The target was 3-hydroxyacyl-[acyl-carrier-protein] dehydratase from Actinomycetes.

Target sequence: MNDLSVRAVRAAVNVLVDTDPTAETPGSRTSLHITADEPCFEGHYPGFPILPGVCVIESVHRSALATHPERATVEHRLAAIETARFLQPVYPDDVITVDMSWQRRDGAWRCRAVVGNPRGESARVRLRYEPAESTP

Starting nanobody, numbered sequentially along the chain: QVQLVESGGGLVQAGGSLRLSCVVSGSVFDGYVMGWYRQAPGKQRELVAAIDSGGITGYVDSVKGRFTISKDNAKKTVYLQMNSLKPEDTADYFCNLFYFDGPTRSVWGQGTQVTVSS

Folding the sequences together gives this model.
């Protein structure tokens, strides 16, 4: 997915809890400090800046790649955004958390992510990852 | 299926006050912001004030300190209290609900005219 390789979100991913791939239900947690100078805020919206939903998804995607259970052995690609639900806006200077749970099924890894901020839950995103060289 | 109905506009002298109301009907999904916009003749519609589902507010500089946006979740109503009105506040005022969760979608009311005489 080449459009996801363009970094619309510049914030660094800070890994707080890395994945233990041997756990029964692997989990991970990251944080990102979404500063006011993020390019994502340009034009969205004048007078009331809100991080666009696609940029929230990119933050989750980068967090997922940074903590993917098999990241050390096989390169993975984002095969699908299965669901995304946005509950509260992310504003300039928010520190967001991304809490991820991982499930392997049918040769793919699925990531269920909850995005939070100090005011509550901002979003829920489900992503599916497949090996980058998987056979059709 | 979401409908917005504004009320509270009218003619008022400079320095006076008005309170606009916007009643929301229909099914509203998560991931929205509500706001008041205004449009003076020959000008583009511009944001005046906004409020999110959690109560975070924003204002354009020209109305800060004079206008207050608020909401009453039980009545499904958003208010704009307008104090210290000036002739340059004369415009049609529109209530707006927009979703920020994907392709941006907006719902608009029909508007209510505010006229401020000097």
């Amino acid at each position: 997915m080449n459009d996801l390789s363009v970094r619309a979100v510049r914030a660094a991913v800070n890994v707080l809890v890395d994945t233990d791939p041997t756990a029964e239900t692997p989990g991970s947690r990251t944080s990102l400090h979404i500063t006011a100078d993020e390019p994502c805020f340009e034009g969205h919206y004048p007078g009331f800046p809100i991080l666009p939903g696609v940029c929230v998804i990119e933050s989750v995607h980068r967090s997922a790649l940074a903590t993917h259970p098999e990241r050390a052995t096989v390169e993975h690609r984002l095969a699908a955004i299965e669901t995304a639900r946005f509950l509260q806006p992310v504003y300039p200077d928010d520190v967001i958390t991304v809490d991820m749970s991982w499930q392997r099924r049918d040769g793919a890894w699925r990531c269920r992510a909850v995005v939070g901020n100090p005011r509550g839950e901002s979003a829920r995103v489900r992503l599916r990852y497949e090996p980058a060289e998987s056979t059709p | 299926q979401v409908q917005l109905v504004e009320s509270g506009g009218g003619l008022v002298q400079a320095g006076g006050s008005l309170r606009l109301s916007c009643v929301v009907s229909g099914s509203v999904f998560d991931g929205y912001v509500m706001g008041w916009y205004r449009q003076a003749p020959g000008k583009q519609r511009e944001l005046v004030a906004a409020i999110d589902s959690g109560g975070i507010t924003g204002y354009v500089d020209s109305v800060k300190g004079r206008f207050t946006i608020s909401k009453d979740n039980a009545k499904k109503t958003v208010y704009l209290q307008m104090n210290s009105l000036k002739p340059e506040d004369t415009a049609d005022y529109f209530c707006n609900l927009f979703y920020f969760d994907g392709p941006t979608r907006s719902v608009w009311g029909q508007g209510t005219q505010v006229t401020v005489s000097s």

The structures and binding effects here are model predictions, and experiments might show otherwise.

The first step, I56D in the binder's CDR2, worsened predicted binding. Ile56 had rested against the target's Tyr91 and Arg119, whereas the aspartate variant could not be placed reliably on the target. An acid might seem a natural partner for arginine, but losing nonpolar contact probably mattered more. The starting design was kept.

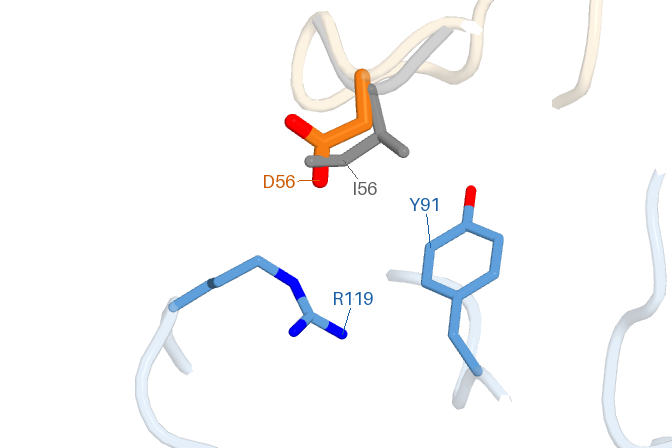
I56D laid onto the earlier pose, with the old side chain gray, the new one orange and target Tyr91 and Arg119 blue. Dashes in these pictures mark polar contacts in a single prediction; only those that persist from model to model count as bonds in the text.

After V33Y/D52A/F98H, the modelled interface was plausibly less stable. Binder Val33 had touched target Phe48, Asp52 had met target Pro89 and hydrogen-bonded to Tyr91, and Phe98 had covered target Tyr45 and Ile50. No dependable complex emerged, leaving crowding, the deleted hydrogen bond and a more polar ring all as possible causes. The replacements were dropped.

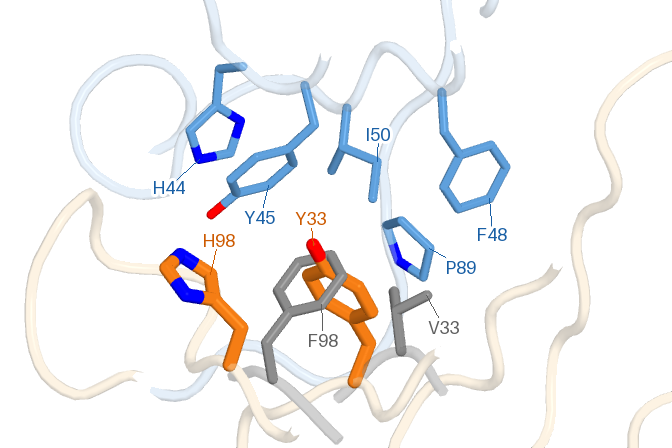
V33Y and F98H near target Tyr45, Phe48, Ile50 and Pro89.

The G54A/F98L/G102T change helped predicted binding and was carried forward. In CDR3, Leu98 kept the contact with target Tyr45 but gave up Ile50, while binder positions 54 and 102 had no consistent partner before or after. Elsewhere, binder Val33 reached target Pro89, Leu47 traded target Gly47 for Tyr45, and Ile56 left target Arg119. These exchanges did not clearly explain the gain, though replacing two glycines may have stiffened the loops.

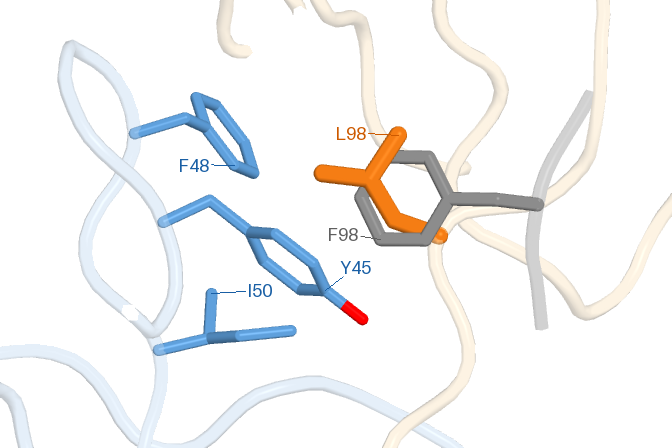
F98L beside target Tyr45, Phe48 and Ile50.

For I56H/G58K/L98Y, the computed fit was likely equal to that of the best design so far, which was retained. In a shifted pose, His56 touched target Arg119 instead of Tyr91, Lys58 lay against target Phe48, which glycine had only grazed, and Tyr98 spanned target Tyr45 and Ile50. Binder Asp30 gained a salt bridge to target Arg85, and Gly31 a backbone hydrogen bond to target Phe86, but the added contacts brought no net benefit.

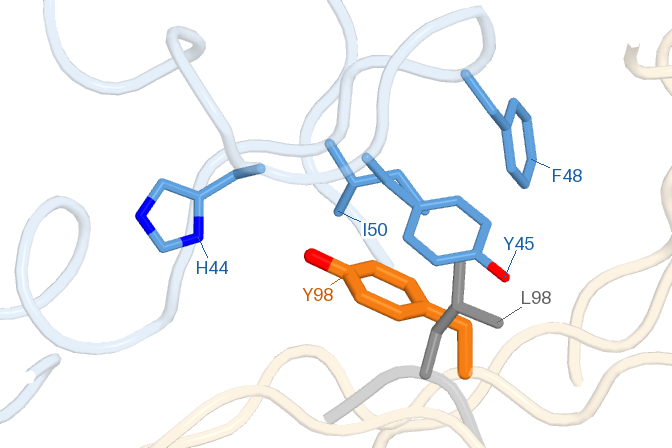
L98Y among target His44, Tyr45, Phe48 and Ile50.

With G58H/F100Y/D101L in the binder, predicted binding worsened greatly. Binder Phe100 had nestled among target Ile50, Phe86 and Pro89, and Asp101 had hydrogen-bonded to the backbone of target Gly53 and Val54, while Gly58 made little contact. The variant found no convincing pose and was discarded. A hydroxyl in a nonpolar pocket or the loss of aspartate's polar bonds could each have been responsible.

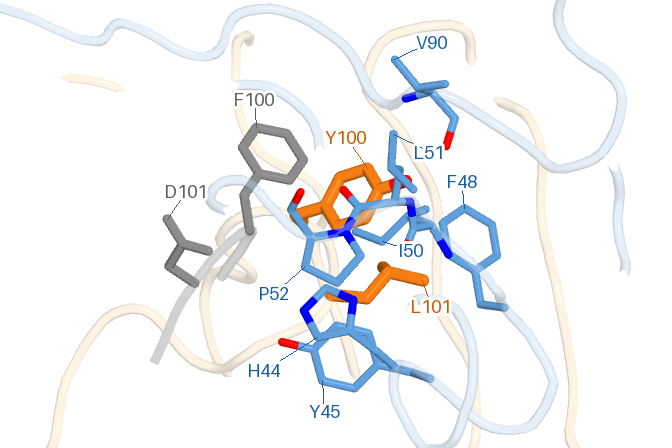
F100Y and D101L laid onto the earlier pose, near target His44, Ile50, Leu51 and Pro52.

The modelled interface after G58K/L98Y/P103S was plausibly more stable, and this became the best design so far. Lys58 again met target Phe48. Where leucine had touched only target Tyr45, Tyr98 added Ile50 and a hydrogen bond to His44. The pose shifted, and the CDR1 links to target Arg85 and Phe86 formed again. Neither proline nor serine at binder position 103 made lasting contact, but comparison with the fourth step suggested that keeping Ile56, freeing CDR3 from proline, or both made the difference.

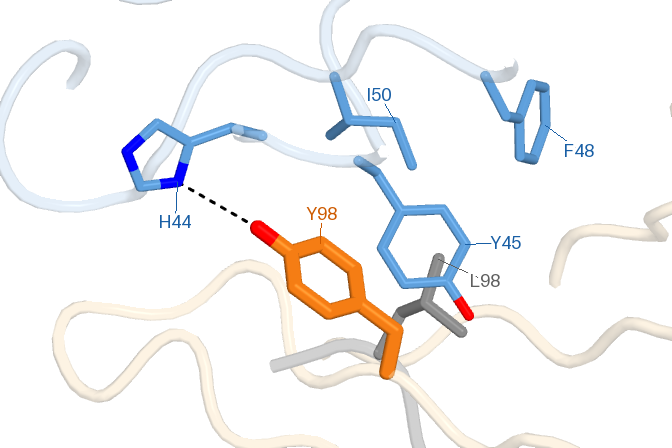
L98Y with target His44, Tyr45, Phe48 and Ile50.

The D52M/N96M/T104D change hurt predicted binding and was not kept. Met52 lay against target Pro89 and Tyr91 without aspartate's hydrogen bond, and Met96 touched target Phe48, whereas asparagine had bonded to Tyr45. Asp104 gained a hydrogen bond to target His44 but lost threonine's contact with Pro52. The two target tyrosines may prefer polar partners, although no replacement was tested alone.

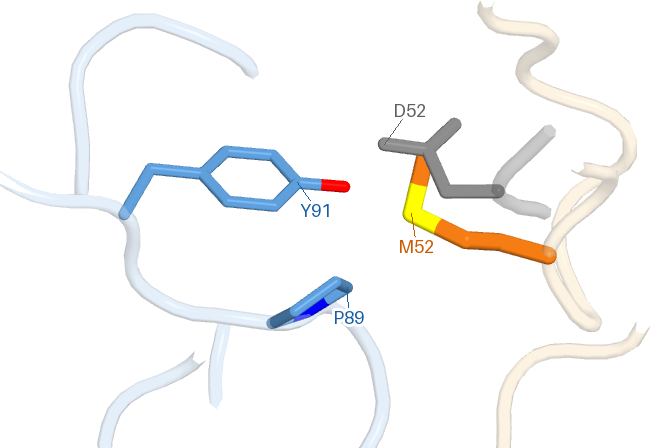
D52M beside target Pro89 and Tyr91.

For D30L/S53T/T104I, the computed fit was likely worse than that of the best design so far. Leu30 merely brushed target Arg85, with which aspartate had formed a salt bridge. Thr53, like serine, hardly reached target Leu87, and Ile104 kept target His44 but lost Pro52. The missing charge pair was a plausible cause, though binder Asp101 also lost its backbone bond to target Gly53.

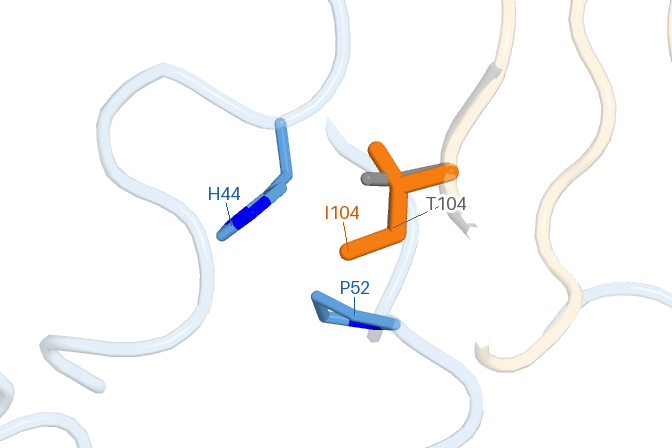
T104I beside target His44 and Pro52.

The predicted verdict on D101T, alone in CDR3, was much weaker binding. Aspartate had leaned on target Phe86 and shared a backbone hydrogen bond with Gly53, but threonine scarcely reached either. Farther away, binder Asn96 and Tyr37 lost their hydrogen bonds to target Tyr45 and Pro46. Since any backbone at this position carries the same bonding groups as aspartate's, proline aside, the original side chain probably helped to position the loop.

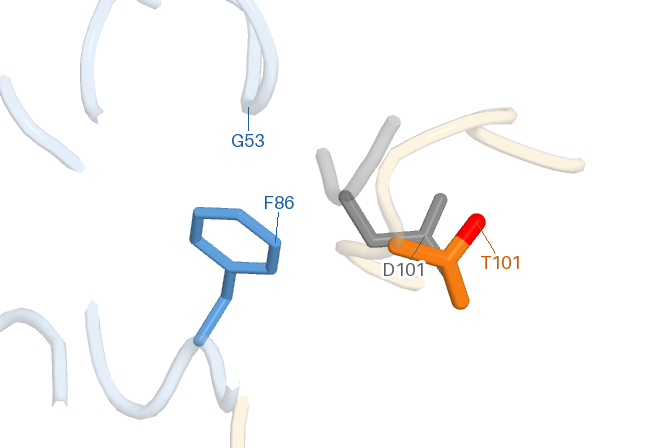
D101T near target Gly53 and Phe86.

After S106D, the modelled interface was plausibly more stable, and the replacement was carried forward. Serine at this CDR3 position had only skimmed target Tyr45, whereas aspartate pressed against it and formed a hydrogen bond. With no other contacts changing, the likely explanation was that the longer side chain brought a good acceptor within reach of the tyrosine.

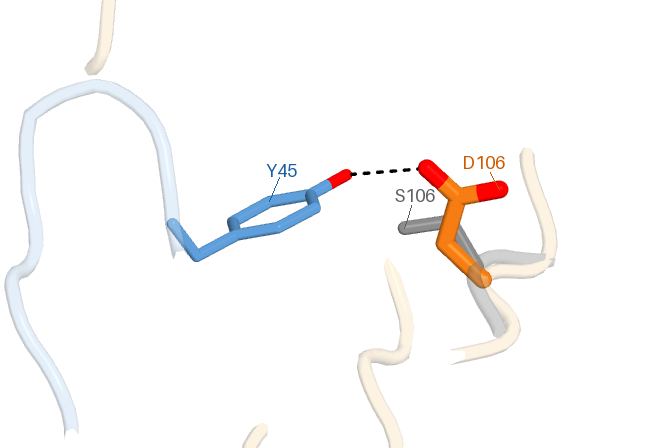
S106D beside target Tyr45.

The D101H change severely hurt predicted binding. Where aspartate had held the loop against target Gly53 and Phe86, histidine yielded no reliable complex. Target Gly53 begins a helix, and exposed backbone amides at such sites often favor a small, negatively charged neighbor. That preference could explain why neither threonine nor histidine served.

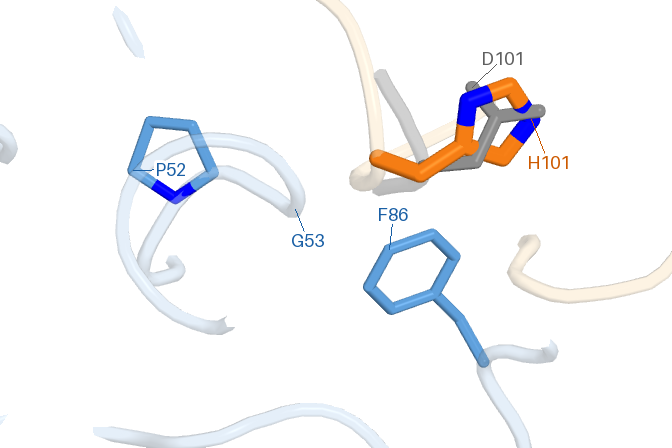
D101H near target Pro52, Gly53 and Phe86.

For A50V/Y98F/D101Q, the computed fit was likely far worse than that of the best design so far. Val50 touched target Phe48 as alanine had, while Phe98 kept target Tyr45 but lost Ile50. Gln101 retained target Phe86 and hydrogen-bonded to the backbone of Leu51 and Gly53, yet binder Tyr37 let go of target Tyr45 and Pro46. The longer, neutral glutamine may have displaced the binder, although the other replacements could have contributed.

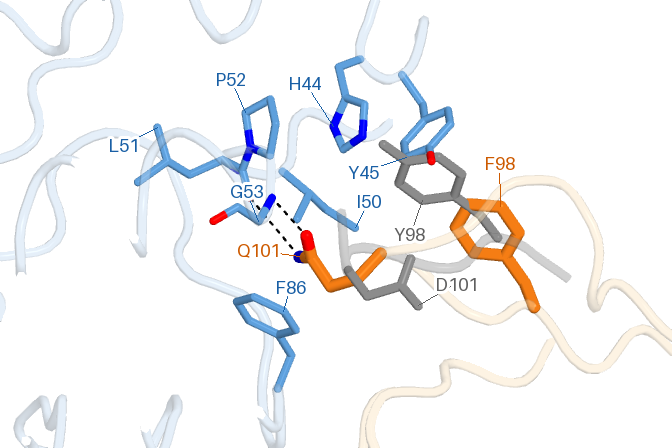
D101Q and Y98F among target Tyr45, Ile50, Leu51, Gly53 and Phe86.

With D52S/K58R/F100W in the binder, predicted binding worsened sharply, and no trustworthy pose remained. Phe100 had filled a pocket lined by target Ile50 and Phe86 through Pro89, which may have been too tight for tryptophan. The step also put at risk the hydrogen bonds from binder Asp52 to target Tyr91 and from binder Lys58 to the backbone of target Gly47, so the cause stayed uncertain.

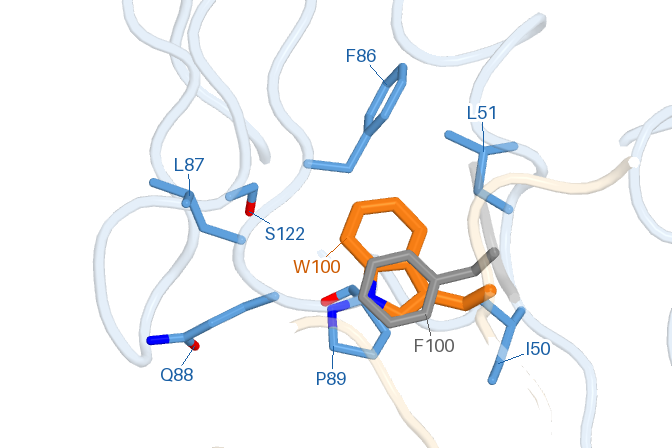
F100W among target Ile50, Phe86, Leu87, Gln88 and Pro89.

The modelled interface after D30G/Y98L/T102G was plausibly far less stable. Asp30 had paired with target Arg85, Tyr98 had covered target Tyr45 and Ile50, and Thr102 had by now settled against target Gly53, Val54 and Phe86. With all three shortened, the binder could not be placed with confidence. Leu98 and Gly102 had each been tolerated earlier, so the combined loss or the altered pose may have mattered.

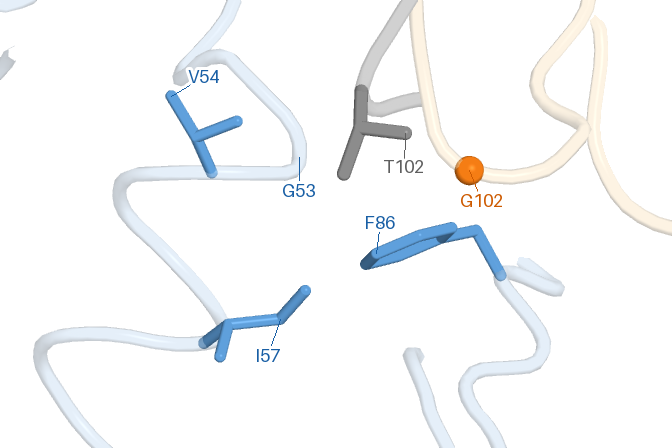
T102G near target Gly53, Val54, Ile57 and Phe86.

The T102H change hurt predicted binding badly and was rejected. Histidine only grazed target Gly53 and Val54 and lost threonine's contact with Phe86. Binder Asp101 lost its bond to target Gly53, and Phe100 slipped from target Leu87, losses that a new hydrogen bond from binder Tyr98 to target His44 did not offset. The ring was probably too bulky to sit against the helix.

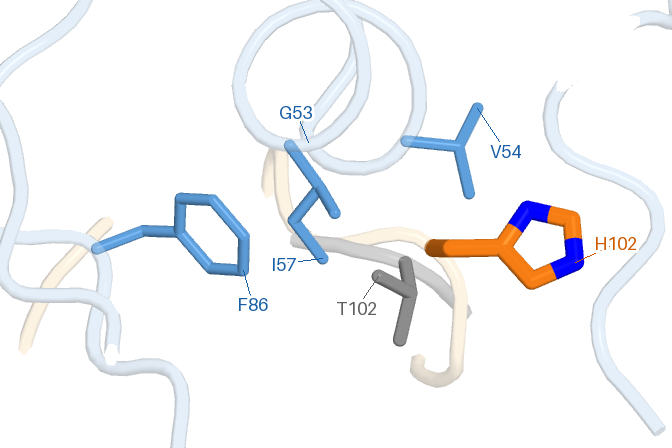
T102H near target Gly53, Val54, Ile57 and Phe86.

The best design overall came from the tenth step and carried G54A/G58K/F98Y/G102T/P103S/S106D. It had a confidently modelled interface and was predicted to bind far better than the starting nanobody.

Final sequence: QVQLVESGGGLVQAGGSLRLSCVVSGSVFDGYVMGWYRQAPGKQRELVAAIDSAGITKYVDSVKGRFTISKDNAKKTVYLQMNSLKPEDTADYFCNLYYFDTSTRDVWGQGTQVTVSS

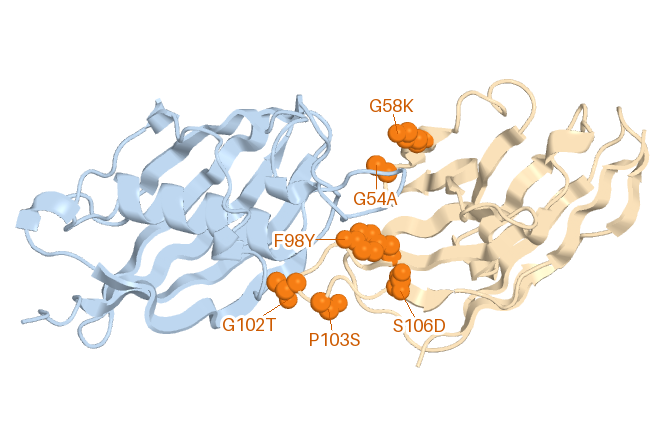
The final complex, with the target pale blue, the binder pale orange and side chains that differ from the start as orange spheres.

The predictions favored a CDR3 fitted closely against the target's Phe86 and the helix beginning at Gly53, with phenylalanine at binder position 100, aspartate at 101 and a compact threonine at 102. Single replacements supported the latter two, as well as Asp106 as a hydrogen-bonding partner for target Tyr45. Grouped replacements gave more tentative support to binder Tyr98 across target Tyr45 and Ile50, Lys58 along target Phe48, Asp30 opposite target Arg85, and polar Asp52 and Asn96 facing the target's tyrosines. The predictions argued against an acid in place of binder Ile56, any tested substitute for Asp101 and a bulky ring at 102. Less certainly, they also disfavored enlarging Phe100 or trading the binder's polar anchors for nonpolar side chains.